Researcher: The target is a DUF6916 domain-containing protein from Ensifer, possibly just one domain of it: MELLTLQNFAGCVGQAFDLSLGESTVPLTLAEASPGTTQILPGMRRAPFSLVFRSSSAIVLPQQIYRLRNASLGALEIFLVPVARDKQGIVYQAVFN

The starting binder is this nanobody: QVQLVETGGGLVQTGGSLRLSCKASGRTSDIETNGWFRQAPGKERDFVAKIIIIFGITTYADSVKGRFTISRDNASNMVYLLMNNLKPEDTAVYYCAASEDFNLFNNGEDFFDYWGQGTQVTVSS

Predicted complex (target, then binder):
């Protein structure tokens, strides 16, 4: 149970993260991994960061924890928030503290 | 295509209230965000408020928070801007706007695809 950091995800920008929905899979692409605005402080387990994922699906998923699978990082549970829809699809944000 | 028509503008005294209405017609089922903008003489068109329909989330410019309320009646495709405690600096042409998209963080006019013709609001001292 290793704590993932910004650097783990930064190496995966451009890669697919397959989101499980029962029997179906929705591929997300990790579009961005960015440091948070706060430096790591005493008591924090890691520096804050955020991720941006994109889906080309027309379906807007509600905010919740989803199971994702990435070839490099394996299985993950990530809280995703739908923050935008544009012509290229749906944009989700994940914030890690 | 979507057409937007504003009504409810007019002259009001400082401290007064107005409610603007915006009727949407055409392909309204594709609209996901409604907004209000305003343009004072000689100034850029500024964001006032928006509502993201799927989430019911509202966003306001700092200058109008606590005084203005955006709302939507989904059954009638009506969008409202209730303006309380009006000030002379609220004097402007108010525009209803709509987008087929949503974005929690983008309040720019370039985000909106459809625009009404505007309605004048004049706040006298």

Where do they meet?

Modeller: The site covers the target's strand from Val81 to Asp86, plus Gln93, also in a strand, and the loop residues Val60 and Lys87. All three CDR loops of the binder reach it. Numbering is sequential along each chain, with no antibody scheme. The structures and effects we discuss are computed predictions, plausible but not confirmed by measurement.

Researcher: What does mutating the binder's phenylalanine 102 to valine do?

Modeller: It is predicted to weaken binding greatly. Phe102, in CDR3, rests against the target's Val60, Val83, Ala84 and Arg85, and its backbone hydrogen bonds to that of Arg85. With valine, the binder has no reliable placement. A short, branched side chain probably cannot cover the surface that the ring spans.

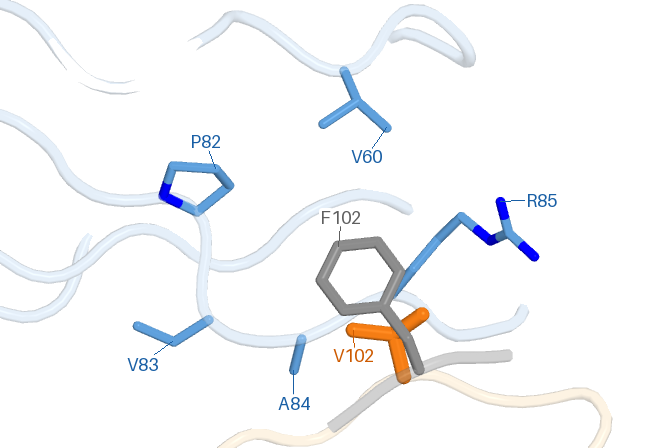
Phenylalanine 102 to valine, with the old side chain gray, the new one orange, and target residues Val60 and Pro82 to Arg85 blue. Only one of the repeated predictions is pictured each time, with dashes for its possible hydrogen bonds; the text follows the consensus of the predictions, so the two can differ.

Researcher: And glutamate 32 to aspartate together with phenylalanine 102 to valine?

Modeller: This mutant ranks far lower than the baseline, our best design so far, which is still the starting one. Glu32, in CDR1, lies against the target's Arg85 and forms a salt bridge with it. The mutant's position is too uncertain to say what aspartate does, and the valine could explain the loss by itself.

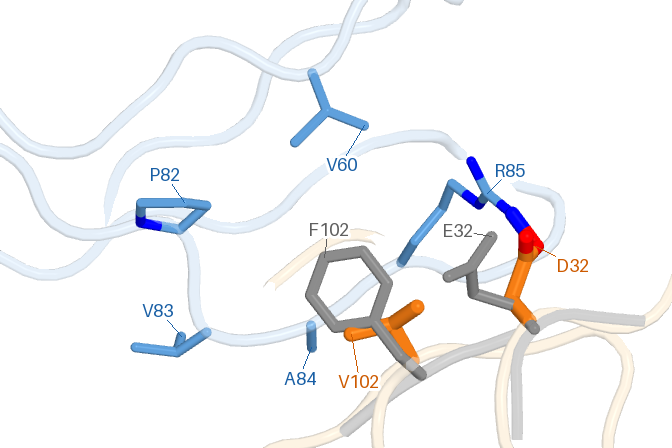
Phenylalanine 102 to valine and glutamate 32 to aspartate, with target residues Val60 and Pro82 to Arg85.

Researcher: What about leucine 104 to proline, in CDR3?

Modeller: It is predicted to impair binding severely. Leu104 touches the target's Val83, and their backbones share a hydrogen bond. Proline has no amide hydrogen to donate and restricts the backbone's shape, either of which could explain why no dependable complex emerges.

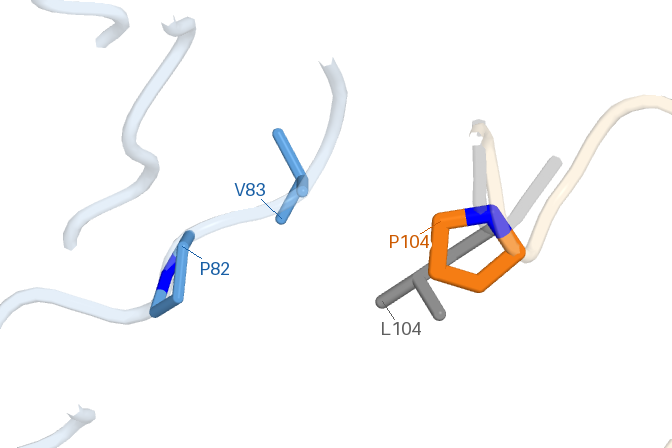
Leucine 104 to proline, with the target's Pro82 and Val83.

Researcher: How does isoleucine 54 to valine fare with phenylalanine 102 to valine?

Modeller: The mutant is expected to be a much weaker binder. Ile54, in CDR2, makes a hydrophobic contact with the target's Val60 in the baseline, whereas the mutant cannot be placed with confidence. Losing Phe102 is already so costly that the effect of shortening Ile54 is hidden.

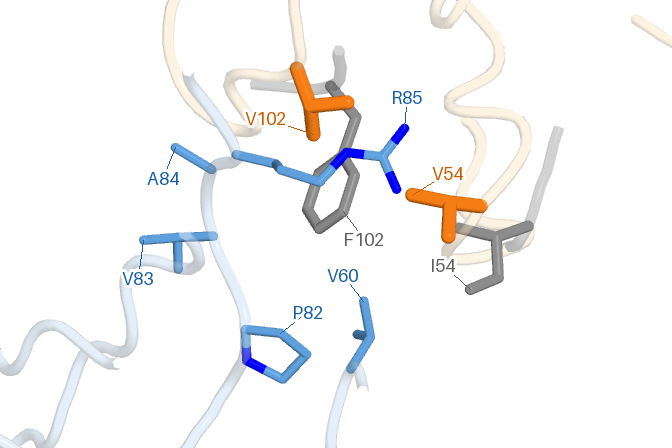
Phenylalanine 102 to valine and isoleucine 54 to valine, with target residues Val60 and Pro82 to Arg85.

Researcher: And phenylalanine 55 to glycine, also in CDR2?

Modeller: That is predicted to weaken binding. Phe55 covers the target's Val60 and Pro82, while glycine keeps no lasting contact. Removing the ring probably leaves this nonpolar patch more exposed to water.

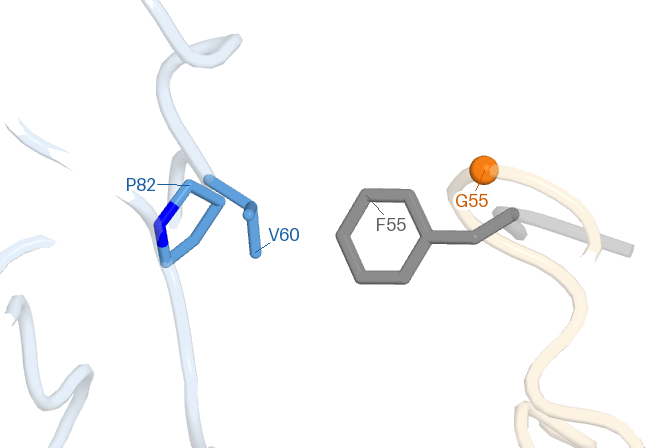
Phenylalanine 55 to glycine, with the target's Val60 and Pro82.

Researcher: What happens with glutamate 32 to aspartate and leucine 104 to isoleucine?

Modeller: The pair is predicted to be about neutral, so the baseline stays. Asp32 keeps the salt bridge to the target's Arg85, though it no longer lies against that residue. Ile104 preserves both the contact and the backbone hydrogen bond with the target's Val83. The binder's Glu100 loses its backbone hydrogen bond to Arg85, but these conservative mutations seem to retain the chemistry that matters.

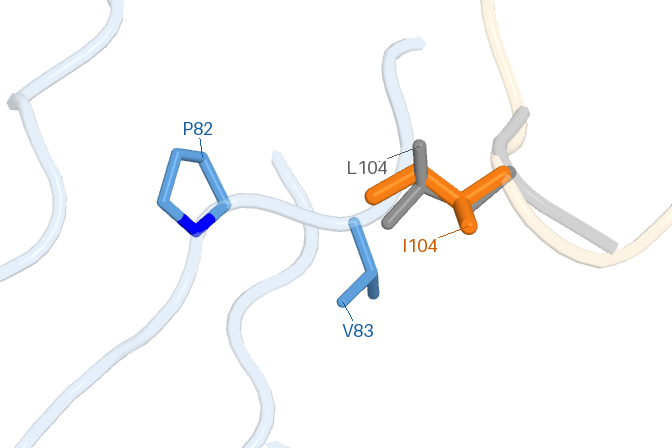
Leucine 104 to isoleucine, with the target's Pro82 and Val83.

Researcher: And phenylalanine 102 to valine with asparagine 103 to aspartate?

Modeller: Together they are predicted to be strongly deleterious. In the baseline, CDR3's Asn103 sits against the target's Ala84. The mutant has no trustworthy bound arrangement, just as with Val102 alone, so it says little about aspartate.

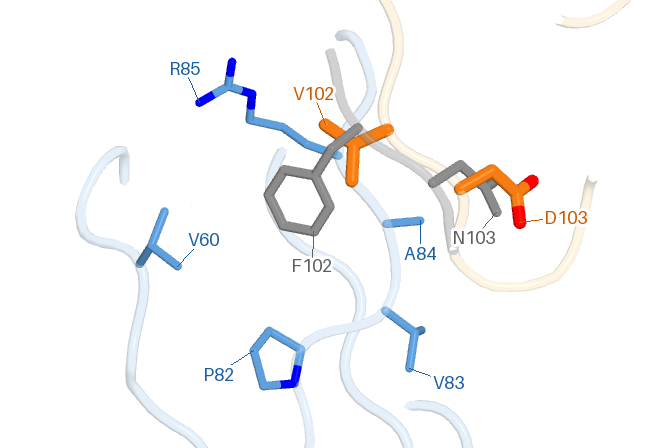
Phenylalanine 102 to valine and asparagine 103 to aspartate, with target residues Val60 and Pro82 to Arg85.

Researcher: What about phenylalanine 105 to tyrosine, in CDR3?

Modeller: It is predicted to strengthen binding, and this mutant becomes the baseline. The ring still rests on the target's Val83, and Tyr105 now hydrogen bonds to the target's Gln93. The gain probably comes from the added hydroxyl, which can reach a polar partner without giving up the hydrophobic contact.

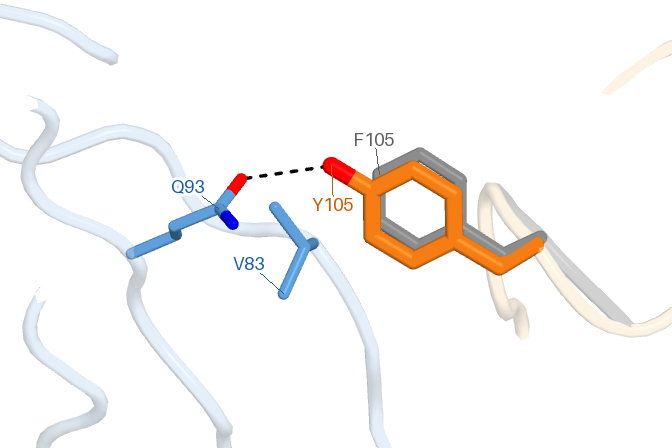
Phenylalanine 105 to tyrosine, with the target's Val83 and Gln93.

Researcher: How do glutamate 32 to glutamine and glycine 108 to serine compare with that?

Modeller: The mutant ranks lower. In this baseline Glu32 touches the target's Arg85 without a salt bridge, and glutamine does likewise. Position 108, in CDR3, has no persistent target contact either way. The binder's Phe102 loses a contact it has with the target's Pro82 in this baseline. Lost negative charge or a shifted loop could be responsible, but the two mutations cannot be separated.

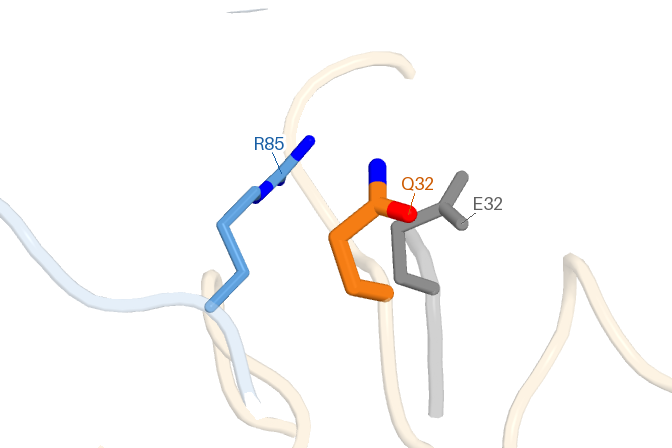
Glutamate 32 to glutamine, with the target's Arg85.

Researcher: And aspartate 101 to glutamine, in CDR3?

Modeller: It ranks about level and is not kept. Asp101, paired with the target's Lys87 in the starting design, contacts Arg85 and forms a salt bridge with it in this baseline. Glutamine touches the target's Asp86 instead, and the binder's Glu100 loses its backbone hydrogen bond to Arg85. A negative charge at 101 therefore seems dispensable.

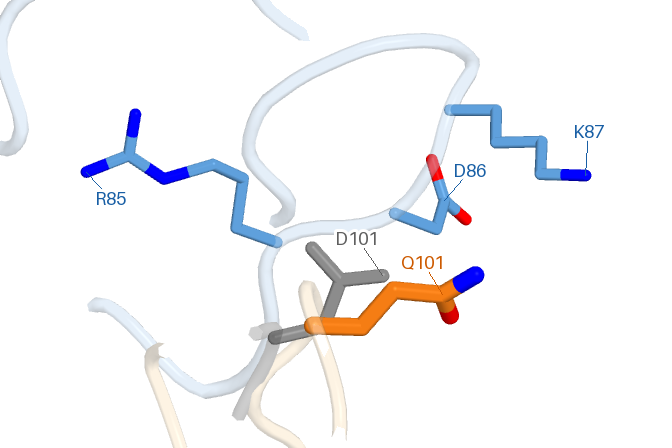
Aspartate 101 to glutamine, with the target's Arg85, Asp86 and Lys87.

Researcher: What comes of combining aspartate 30 to lysine, leucine 104 to tryptophan and tyrosine 105 to glutamate?

Modeller: That combination is expected to be a far weaker binder. Position 30, in CDR1, only grazes the target's Arg85 before and after. Trp104 retains the contact and backbone hydrogen bond with the target's Val83 and also reaches Val81. Glu105, however, loses tyrosine's hold on the target's Val83 and Gln93. Trading that ring for a charge is a plausible cause, though the other mutations may contribute.

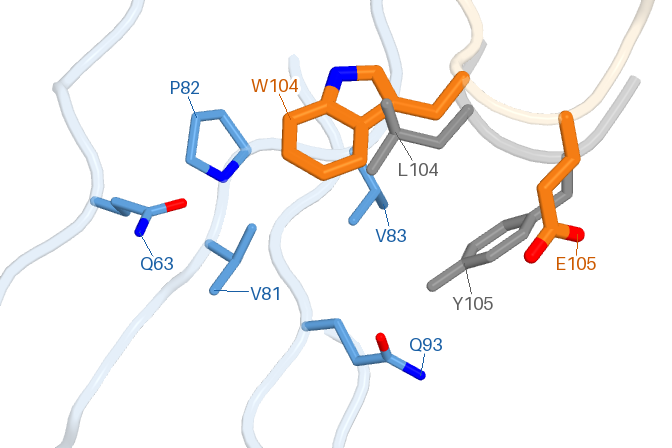
Leucine 104 to tryptophan and tyrosine 105 to glutamate, with target residues including Val81, Val83 and Gln93.

Researcher: What about phenylalanine 102 to leucine?

Modeller: It is predicted to impair binding greatly. Here Phe102 spans the target's Val60 and Pro82 through Arg85, while the leucine mutant has no well-defined position on the target. Hydrophobicity alone appears insufficient, so the ring's size and flatness probably matter.

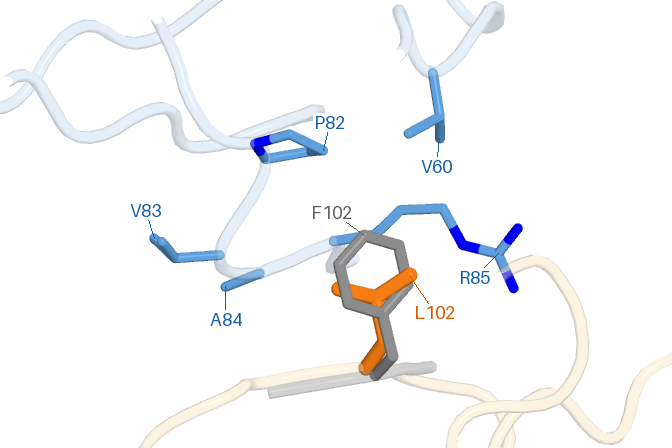
Phenylalanine 102 to leucine, with target residues Val60 and Pro82 to Arg85.

Researcher: And glutamate 100 to arginine, phenylalanine 102 to valine and tyrosine 105 to methionine?

Modeller: This CDR3 mutant ranks far lower. The original residues provide hydrogen bonds to the target's Arg85 and Gln93 and aromatic cover for Val83, and the new contacts cannot be assigned reliably. Val102 could account for the drop, leaving arginine and methionine unjudged.

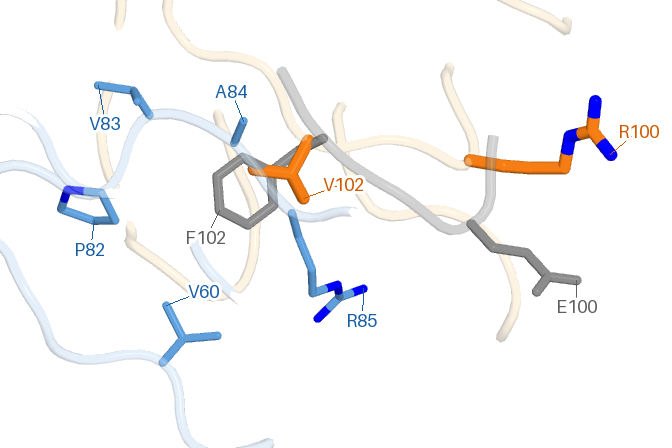
Phenylalanine 102 to valine and glutamate 100 to arginine, with target residues Val60 and Pro82 to Arg85.

Researcher: How does aspartate 101 to tyrosine fare with asparagine 103 to aspartate?

Modeller: The pair is predicted to improve binding, and both join Tyr105 in the baseline. Tyr101 gives up the salt bridge to the target's Arg85 but lies along Arg85, Asp86 and Lys87. Asp103 touches the target's Ala84 as asparagine does, while the binder's Glu100 loses its backbone hydrogen bond to Arg85. The ring may suit the long aliphatic stems of arginine and lysine, and Asp103 may replace the lost charge nearby, but neither mutation can be credited alone.

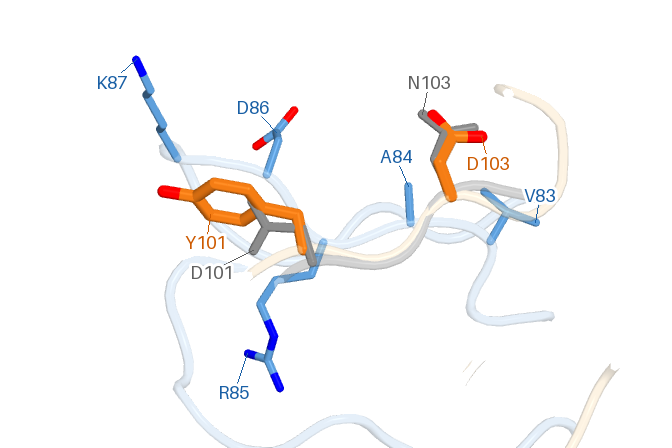
Aspartate 101 to tyrosine and asparagine 103 to aspartate, with target residues Val83 to Lys87.

Researcher: What does aspartate 110 to serine do?

Modeller: It is predicted to be neutral, and the baseline keeps aspartate. Neither residue at this CDR3 position makes sustained contact with the target, which probably explains the indifference.

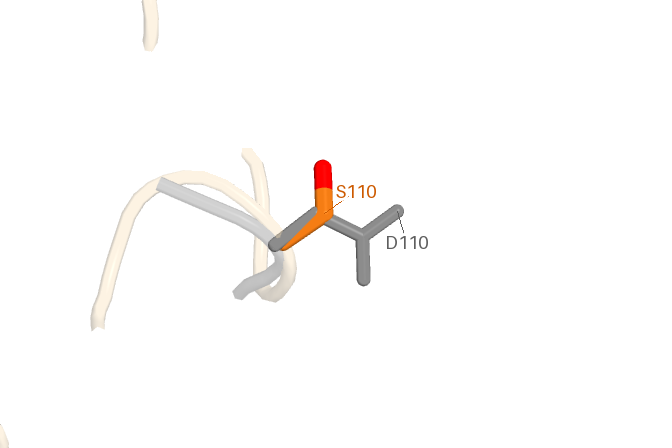
Aspartate 110 to serine, with no target residue near enough to show.

Researcher: And glutamate 32 to aspartate, isoleucine 57 to arginine and leucine 104 to phenylalanine?

Modeller: The combination is predicted to be beneficial, and all three enter the baseline. Phe104 keeps leucine's contact and backbone hydrogen bond with the target's Val83 and extends over Val81 and Pro82. Glu32 in the preceding baseline both lies against the target's Arg85 and forms a salt bridge with it, while Asp32 keeps only the bridge. Position 57, in CDR2, has no stable target contact with either side chain. Wider hydrophobic coverage by Phe104 is a reasonable explanation, but no mutant isolates it.

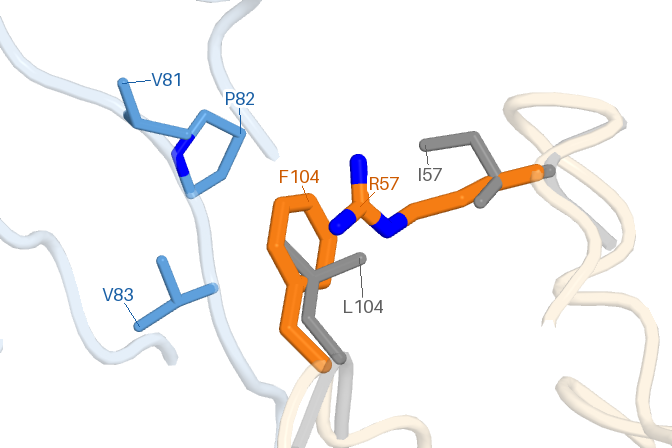
Leucine 104 to phenylalanine and isoleucine 57 to arginine, with the target's Val81, Pro82 and Val83.

Researcher: What about aspartate 32 to tyrosine, phenylalanine 102 to isoleucine and tyrosine 105 to phenylalanine?

Modeller: These are predicted to weaken binding sharply, and no convincing complex emerges. They remove the charge that pairs with the target's Arg85, the ring that spans its Val60 and strand, and the hydroxyl available to its Gln93. The other mutants at 102 make isoleucine a suspect, but each loss could matter.

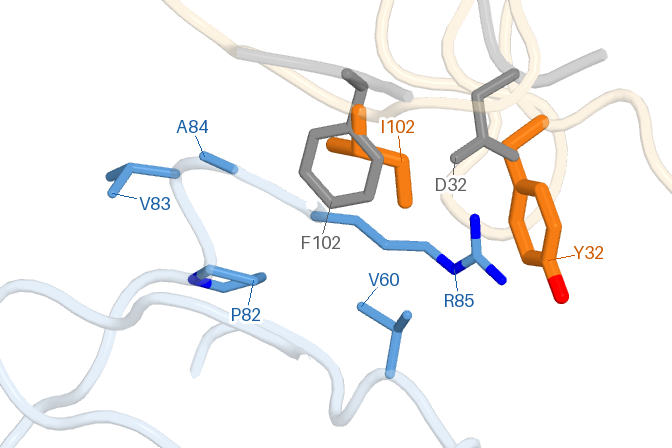
Phenylalanine 102 to isoleucine and aspartate 32 to tyrosine, with target residues Val60 and Pro82 to Arg85.

Researcher: And phenylalanine 102 to glycine?

Modeller: It ranks far lower. Gly102 retains the backbone hydrogen bond to the target's Arg85 but none of the ring's contacts. The binder's Ile54 moves from the target's Val60 to Arg85, Phe55 picks up the target's Val83 and Ala84, and Phe104 loses Val81 and Pro82. CDR2 seems to shift toward the vacated space without making up for the ring.

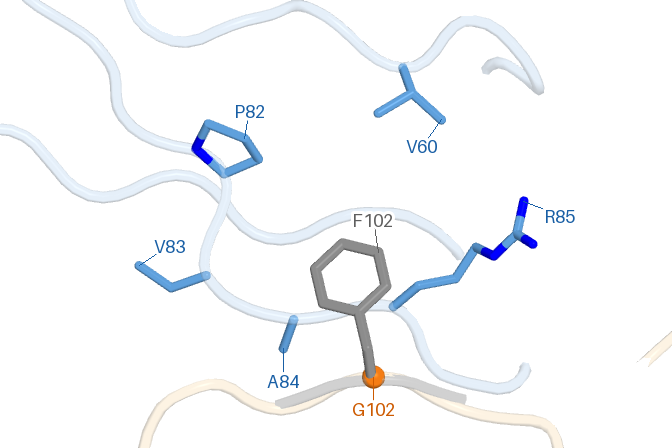
Phenylalanine 102 to glycine, with target residues Val60 and Pro82 to Arg85.

Researcher: What happens with phenylalanine 55 to isoleucine, tyrosine 101 to asparagine and aspartate 103 to proline?

Modeller: The mutant is expected to be a much weaker binder. In the baseline, Phe55 meets the target's Pro82, Tyr101 its Arg85 through Lys87, and Asp103 its Ala84. The mutant's placement is uncertain. Smaller side chains may cover less surface, and proline may distort CDR3 between the hydrogen-bonded positions 102 and 104, but their separate effects are unknown.

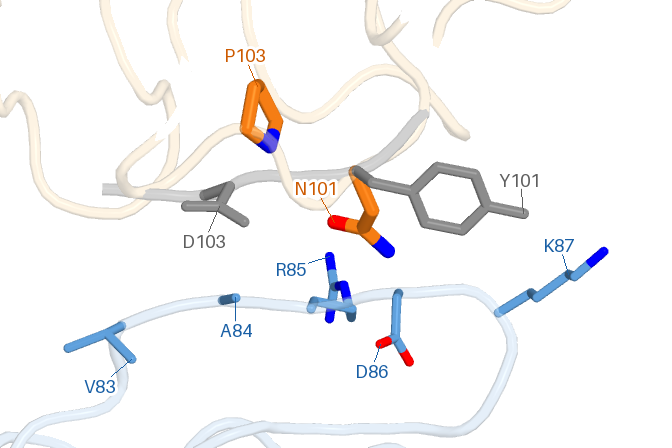
Tyrosine 101 to asparagine and aspartate 103 to proline, overlaid on the baseline's pose, with target residues Val83 to Lys87.

Researcher: Which design ranks highest overall?

Modeller: The current baseline, which is expected to be a far stronger binder than the start and has a confidently predicted interface. It carries glutamate 32 to aspartate, isoleucine 57 to arginine, aspartate 101 to tyrosine, asparagine 103 to aspartate, leucine 104 to phenylalanine and phenylalanine 105 to tyrosine.

Its sequence is: QVQLVETGGGLVQTGGSLRLSCKASGRTSDIDTNGWFRQAPGKERDFVAKIIIIFGRTTYADSVKGRFTISRDNASNMVYLLMNNLKPEDTAVYYCAASEYFDFYNNGEDFFDYWGQGTQVTVSS

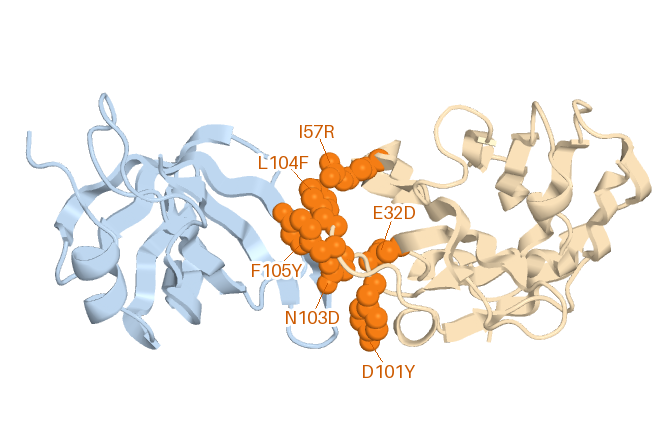
The whole final complex, with the target pale blue, the binder pale orange and side chains that differ from the start as orange spheres.

Researcher: So what does this target want from a binder?

Modeller: The predictions favor a CDR3 that pairs its backbone with the target's Val83 and Arg85 and covers that strand with aromatic side chains. The binder's Phe102 is central. Position 104 suits a hydrophobic residue that preserves the backbone hydrogen bond, with phenylalanine in the best combination, and Tyr105 joins a ring for the target's Val83 to a hydroxyl for Gln93. Tyr101 and Asp103 are favored as a pair. Around that core, the favored designs keep hydrophobic Ile54 and Phe55 by the target's Val60 and Pro82, and an acidic residue at 32 near its Arg85.

The predictions argue against proline at 104, stripping the side chain from 55 and, less certainly, glutamate at 105. Above all, they disfavor replacing Phe102 with a smaller residue, even a hydrophobic one.